The target is a NERD domain-containing protein from Parvarchaeum.

Target sequence: MAYFYVEPDKKKVDWKKFENDAAEVFEAFDYEVNRDVRFKTTRRFQIDFIASNEKRIFFIDCKDHSYIPPEKEYEFAKMQLLRAKNFKKLKTDSNQKNIIMLVTKYKTNSLLMHKAGIGSILSVDYESLPELLRNIHLYEDELFTF

Starting minibinder sequence: SEEEIRERLRQAKLAALQAHMGLISARARFGNPEYKREFERVHGHSLERQAARYLAQMEEHRREVAELEAELAAQ

Predicted complex (target, then binder):
């Protein structure tokens, strides 16, 4: 026998399932999804997944907390921006719009404003994600991009 | 001024987006009776009523966007 069933680590599987479920929504909207993106510039970084098409690149960070204080949510968005900017250092420029998004399992939708007014970052709950993606073209010019 | 109109336009578009996100979130949960009961217990009104409020807010802000775009075009 070249293989035997080995029980997976349930804790790790549960976390990966939510990330994969969110990624599959983007795939259903014809985005190409790259999962668990790891890279190094000044230090090592990891992005939950990157979803791209001809118009847009989404840099996704998934959060499964039932409650996220506003200041913590802002910190999550800042860290995702840092990851995304570092990822782009390794890539050739493109015409796609770069969008930061938090995807939450439980916390409901919110719109995160940088205090300096540089644009808005989406925090989107999983159940809302399909309808948001269907309507993204109506609002993408108001979203923070880099 | 034109700059003042453009800032008001930006703010109206963001307000419309915020209301739209609230509407989407509420509607996504219409089929979840446990969520709806808890929502009503906590907020003192139905989830459907909340969605109607978000819809009204979104429509108000989109009307404002249209008015400001017309005003800007007249510059």
């Amino acid at each position: 026998m070249a293989y035997f069933y080995v029980e997976p680590d349930k804790k790790k599987v549960d976390w990966k399932k939510f990330e994969n479920d969110a990624a599959e929504v983007f795939e259903a909207f014809d985005y190409e999804v790259n999962r668990d993106v790891r890279f190094k510039t000044t230090r090592r970084f990891q992005i939950d997944f990157i979803a791209s098409n001809e118009k847009r690149i989404f840099f996704i960070d998934c959060k499964d907390h039932s409650y996220i204080p506003p200041e913590k949510e802002y910190e999550f968005a800042k860290m995702q921006l840092l990851r995304a900017k570092n990822f782009k250092k390794l890539k050739t420029d493109s015409n796609q719009k770069n969008i930061i998004m938090l995807v939450t399992k439980y916390k409901t939708n919110s719109l995160l404003m940088h205090k300096a007014g540089i644009g808005s970052i989406l925090s989107v709950d999983y159940e809302s994600l399909p309808e948001l993606l269907r309507n993204i073209h109506l609002y993408e010019d108001e979203l923070f991009t880099f | 001024s034109e700059e003042e109109i453009r800032e008001r336009l930006r703010q109206a578009k963001l307000a419309a987006l915020q209301a739209h996100m609230g509407l989407i979130s509420a509607r996504a949960r219409f089929g979840n009776p446990e969520y709806k009961r808890e929502f009503e217990r906590v907020h003192g009104h139905s989830l459907e009523r909340q969605a109607a409020r978000y819809l009204a807010q979104m429509e108000e802000h989109r009307r404002e966007v249209a008015e400001l775009e017309a005003e800007l075009a007249a510059q």

All structures and binding changes described here are computed, not measured.

It seems that K13->R, H20->G and S25->Q, placed in the starting binder, favor predicted binding. Position 13 loses its salt bridge to target E142, and G20 gives up the histidine's hydrogen bond to target Y139. Q25 bonds to the backbone of target T108, where serine bonded to D125. The pose shifts, and binder M21 leaves target N109 to pack against L132 and Y139. Removing the histidine may let the first helix settle onto this hydrophobic patch, though no mutation is tested alone. This becomes the working design.

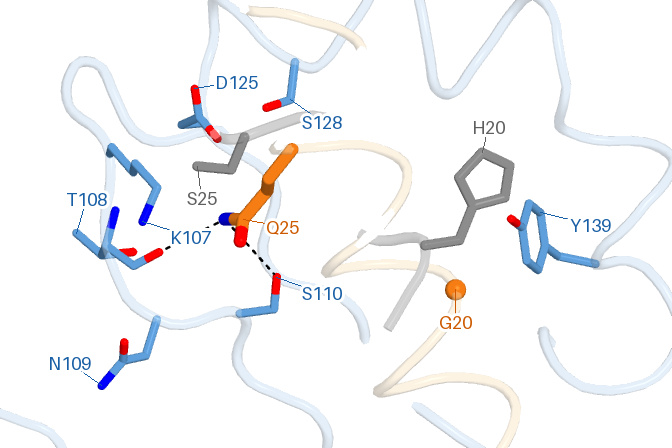
S25->Q and H20->G near target T108, D125 and Y139, with old side chains gray, new ones orange and target residues blue. These views use one predicted model apiece and draw its polar contacts as dashes; some don't hold up in repeat predictions, and the text doesn't count them.

The next trial evaluates R10->H and L17->V, and the result is a looser predicted binder than the working design. Position 10 makes no lasting contact either way. L17, in the first helix, lies against target L112, Y139, E142 and L143, whereas valine keeps only E142 and picks up L111. The shorter side chain probably underfills this site.

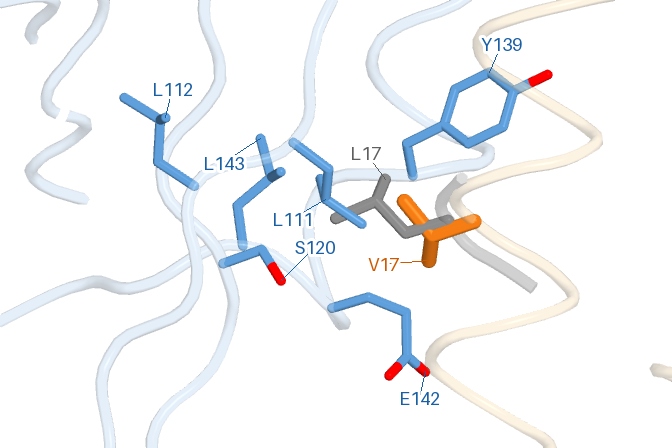
L17->V among target L111, L112, Y139, E142 and L143.

Introducing L14->W and I24->S sharply lowers predicted binding. The variant has no reliable pose, so only the old contacts offer clues: L14 rests on target L112, and I24 on target E131, L132 and Y139. Serine would remove nonpolar packing, and tryptophan may be too bulky.

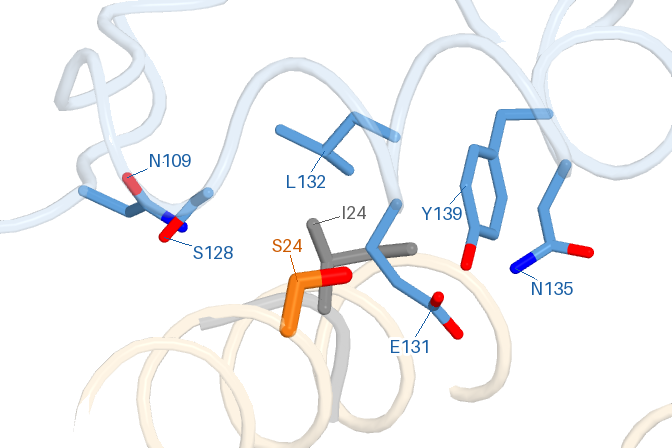
I24->S beside target E131, L132 and Y139.

Placed in the working design, Q18->D, M21->E and Q25->S appear highly unfavorable to predicted binding. No dependable complex emerges. Q18 packs against target L112, and M21 against target L122, L132 and Y139, so two negative charges arrive at largely nonpolar surfaces. That seems a likelier cause than S25, which the starting binder accommodates.

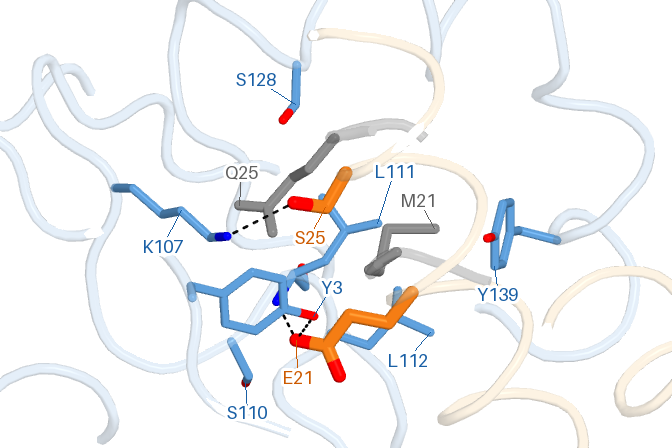
M21->E and Q25->S near target S110, L111, L112 and Y139.

With L17->K, Q25->N and R29->Y, the design is predicted to bind far more loosely. Its placement is uncertain. Lysine puts a charge in the hydrophobic site of L17, and asparagine may fall short of target T108. Tyrosine cannot reproduce the salt bridges from R29 to target D125 and E127. Any of these could contribute.

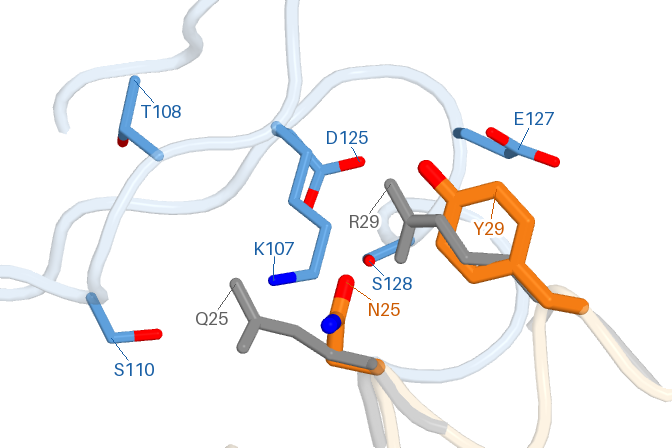
R29->Y and Q25->N, overlaid on the earlier pose, near target T108, D125 and E127.

Introducing L14->I and Q18->E leaves predicted binding about intact. Position 14 moves from target L112 to H114, E18 still touches target L112, and binder R62 loses its salt bridge to target E142. Position 18 can evidently carry a negative charge, perhaps because glutamate retains glutamine's length. With no gain, neither mutation is kept.

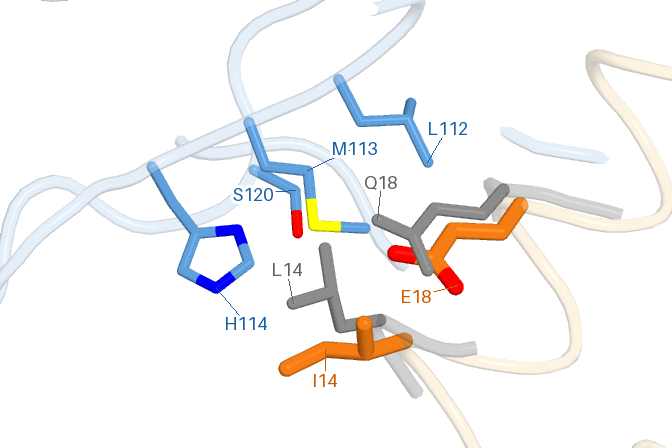
L14->I and Q18->E beside target L112 and H114.

The combination of Q25->I, R29->W and R62->K looks strongly unfavorable to predicted binding. The binder finds no trustworthy pose. Isoleucine cannot make the side-chain hydrogen bond of Q25, and tryptophan removes the charge facing target D125 and E127. R62, in the third helix, engages target E142 and the backbone of L138. Lysine preserves its charge, making that plausibly the mildest change.

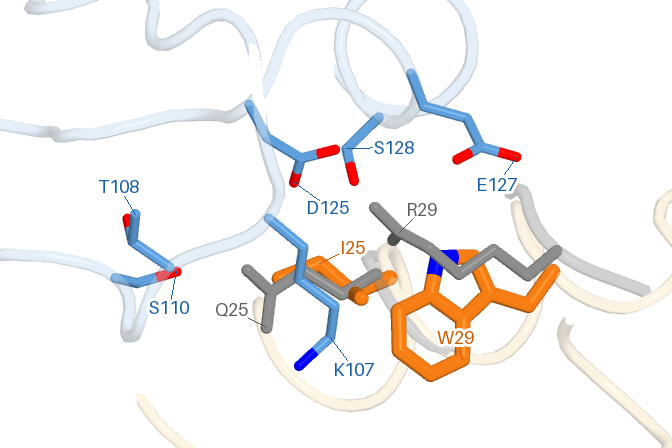
R29->W and Q25->I, overlaid on the earlier pose, near target T108, D125 and E127.

Here R13->L and Q25->E are evaluated, giving a much looser predicted binder. There is no credible pose to inspect. R13 only grazes target E142, but its charge may still complement this acidic surface. Glutamate at 25 lacks glutamine's hydrogen-bond donor and could be repelled by nearby target D125.

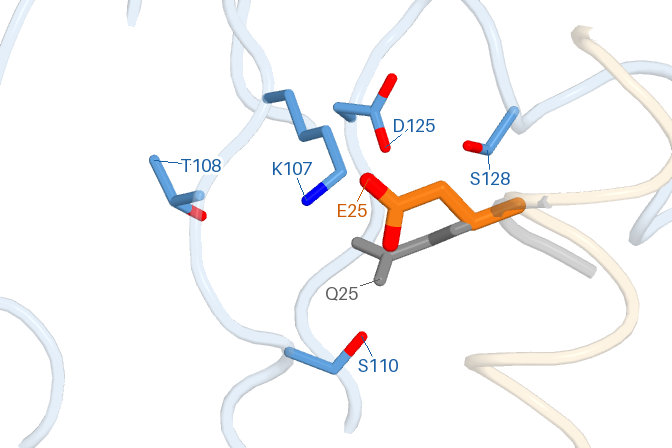
Q25->E, overlaid on the earlier pose, near target T108 and D125.

Introducing I24->L and M58->R lowers predicted binding. L24 touches the same target residues as isoleucine. R58, in the third helix, stays against target Y139 and adds a salt bridge to E142 and a hydrogen bond to the L138 backbone. Binder R62 loses that same hydrogen bond, so the arginines may compete, but the contacts do not clearly explain the decline.

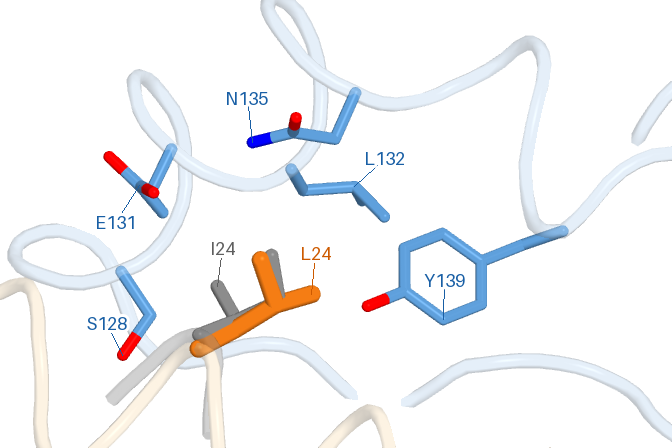
I24->L beside target E131, L132 and Y139.

It seems that R27->H and R29->K are inconsequential for predicted binding. H27 packs against target E131 as arginine does. K29 loses contact with target K107 and S128 but keeps the salt bridges to D125 and E127, while binder N32 gains a hydrogen bond to target E127. Positive charge, more than arginine's shape, appears to matter at 29. The working design stands.

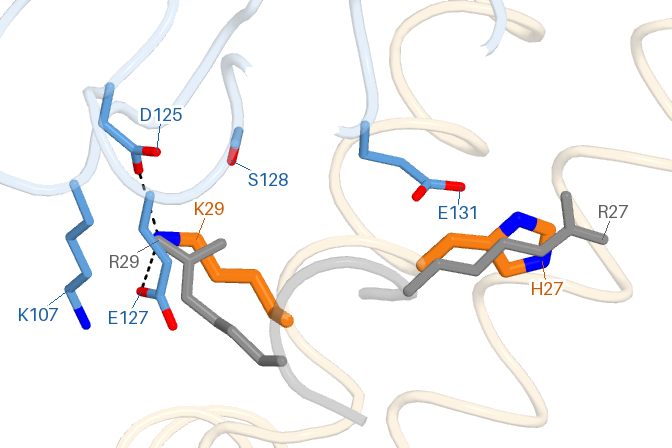
R29->K and R27->H facing target D125, E127 and E131.

The variant with Q18->D and M21->K is a far looser predicted binder than the working design. D18 leaves target L112 and just brushes L111. K21 abandons methionine's nonpolar partners and bonds to the backbone of target S110 and S123. These polar bonds apparently cannot repay the lost packing. Both charges at 21 fare badly, though each comes with Q18->D.

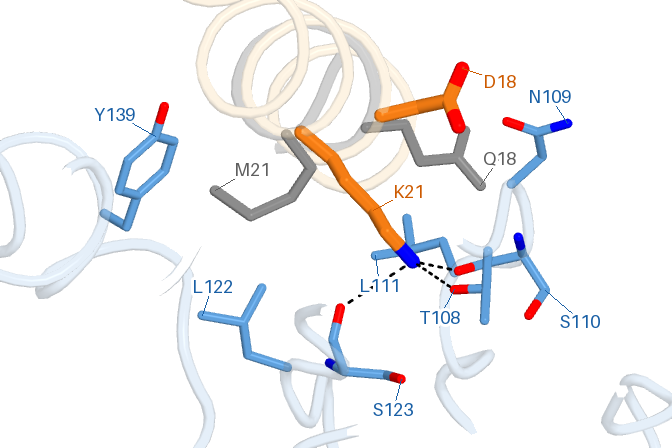
M21->K and Q18->D near target S110, L111, L122 and S123.

Introducing L17->K, Y35->W and M58->I greatly reduces predicted binding. No convincing pose remains. Y35, in the second helix, only skims target K107, and M58 rests on target Y139. Lysine at 17 is the main suspect, since it would again put a charge among target L112, Y139 and L143.

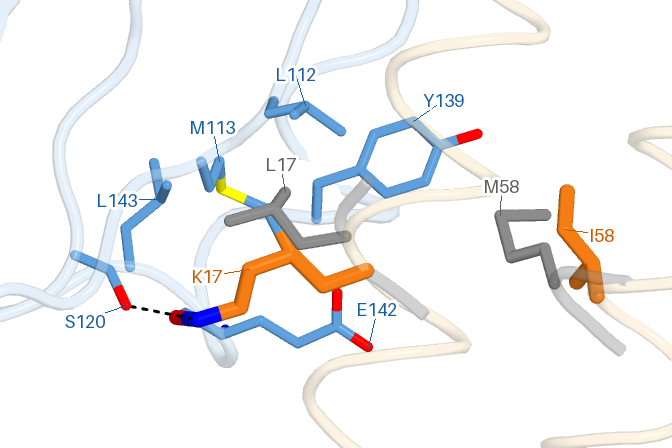
L17->K and M58->I near target L112, Y139, E142 and L143.

When placed in the working design, A16->F and V65->I appear favorable to predicted binding. Alanine hardly reaches target E142, whereas F16 packs against target Y139. Position 65, in the third helix, has no persistent contact before or after. Binder R13 closes on target E142, while M21 loses target L132 and R62 its salt bridge. The added aromatic packing is the likeliest benefit, and both mutations are carried forward.

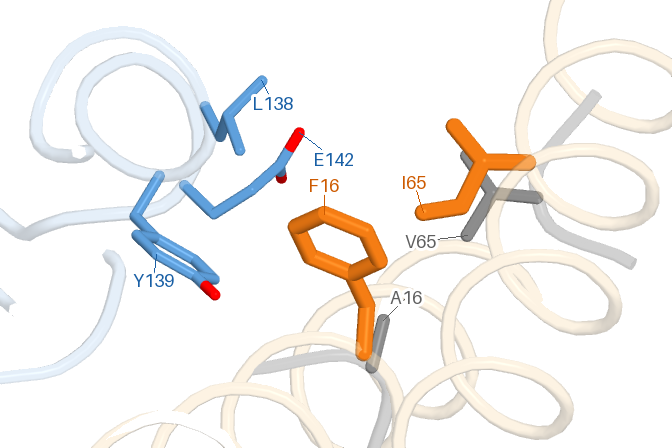
A16->F and V65->I near target L138, Y139 and E142.

Evaluating M58->V and E69->R yields a tighter predicted binder. V58 retains only a glancing contact with target Y139. Position 69, farther along the third helix, goes from no regular contact to a salt bridge with target E142. Reversing the charge beside an acidic surface plausibly outweighs the reduced packing. Both mutations join the working design.

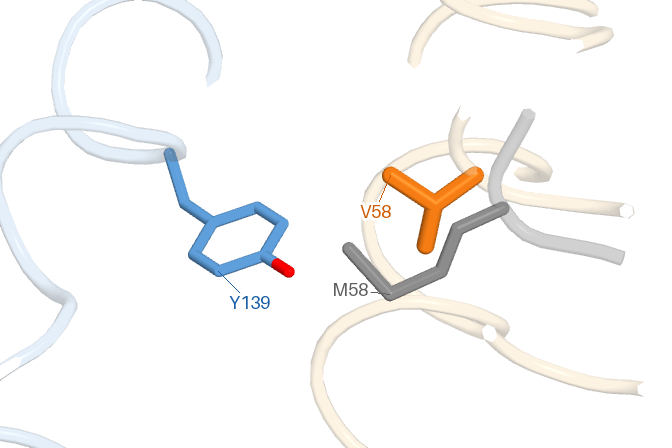
M58->V beside target Y139.

Introducing I24->Y and I65->T markedly lowers predicted binding. Y24 keeps isoleucine's target partners, reaches N135 and forms a hydrogen bond to Y139. T65 loses a faint contact with target E142. The contacts alone do not account for this drop, though the large ring may disturb the fit, as binder A28 moves from target S128 to E127.

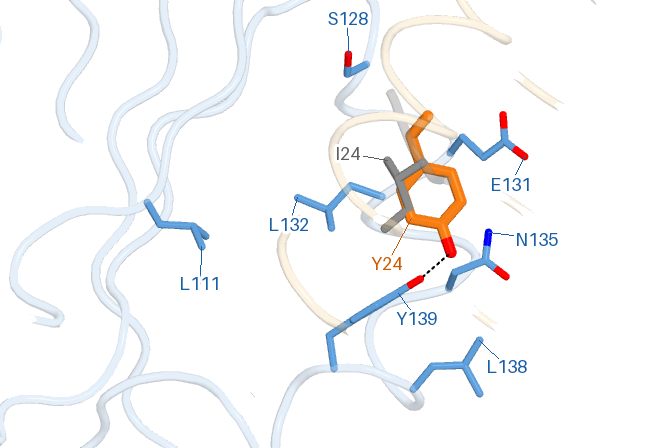
I24->Y among target E131, L132, N135 and Y139.

Together, L17->N, R27->W and R69->S seem very unfavorable to predicted binding. The pose shifts as N17 loses target Y139, E142 and L143, bonding instead to S110 and the backbone of L111 and L112. W27 spreads across target E131, N135 and L138, and S69 forfeits the salt bridge to target E142. The new contacts probably cannot replace the leucine's packing and the charge pair.

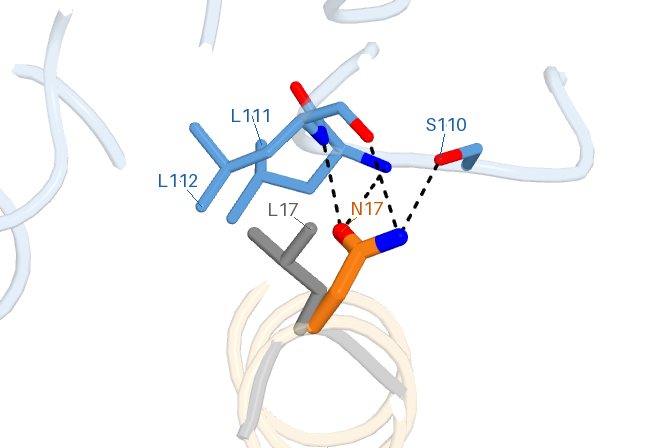
L17->N near target S110, L111 and L112, with the old binder overlaid on the new pose.

With I24->R and Q25->I under evaluation, the result is a much looser predicted binder. Its pose cannot be trusted. Arginine might pair with target E131, but would bring charge against L132 and Y139. Q25 now packs against target L111, and a shorter, branched isoleucine may fit there poorly.

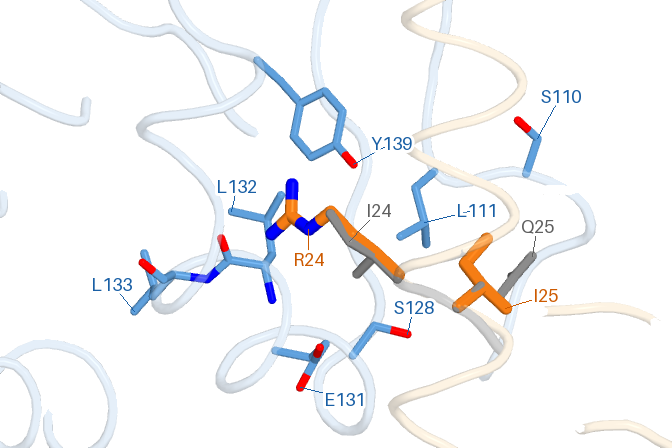
I24->R and Q25->I, overlaid on the earlier pose, near target L111, E131, L132 and Y139.

Introducing L23->T and R29->I steeply lowers predicted binding. T23 sheds only a marginal contact with target Y139. I29 touches target F4 but loses all of arginine's partners, including the salt bridges to target D125 and E127. Given that lysine is tolerated here, the missing charge is the likeliest explanation.

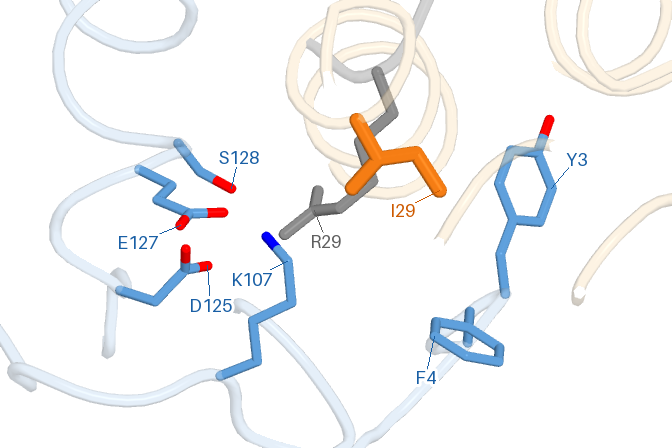
R29->I near target F4, D125, E127 and S128.

The best design overall carries K13->R, A16->F, H20->G, S25->Q, M58->V, V65->I and E69->R. It has a confidently modelled interface and is predicted to bind far better than the starting binder.

Final sequence: SEEEIRERLRQARLAFLQAGMGLIQARARFGNPEYKREFERVHGHSLERQAARYLAQVEEHRREIAELRAELAAQ

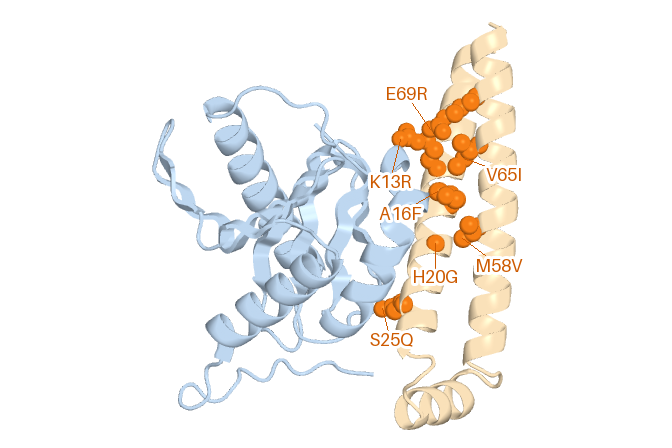
The whole final complex, with the target pale blue, the binder pale orange and side chains that differ from the start as orange spheres.

For this target, the predictions favor a helix with a hydrophobic center and positive charge on either side. Binder F16, L17, M21 and I24 cover the patch around target L112, L132, Y139 and L143, supplying an aromatic ring at 16 and aliphatic side chains at the other three. Binder position 29 appears to need arginine or lysine for target D125 and E127, while R13 and R69 pair with target E142. Glycine at 20 and glutamine at 25 accompany the favored pose, and positions 14, 18 and 27 tolerate some substitution.

The predictions argue against charged or polar residues at 17, 21 and 24, shortening L17, removing the charge at 29 and replacing Q25. Extra hydrogen bonds do not appear to make up for disturbed hydrophobic packing. Because every trial combines mutations, each of these preferences remains an inference.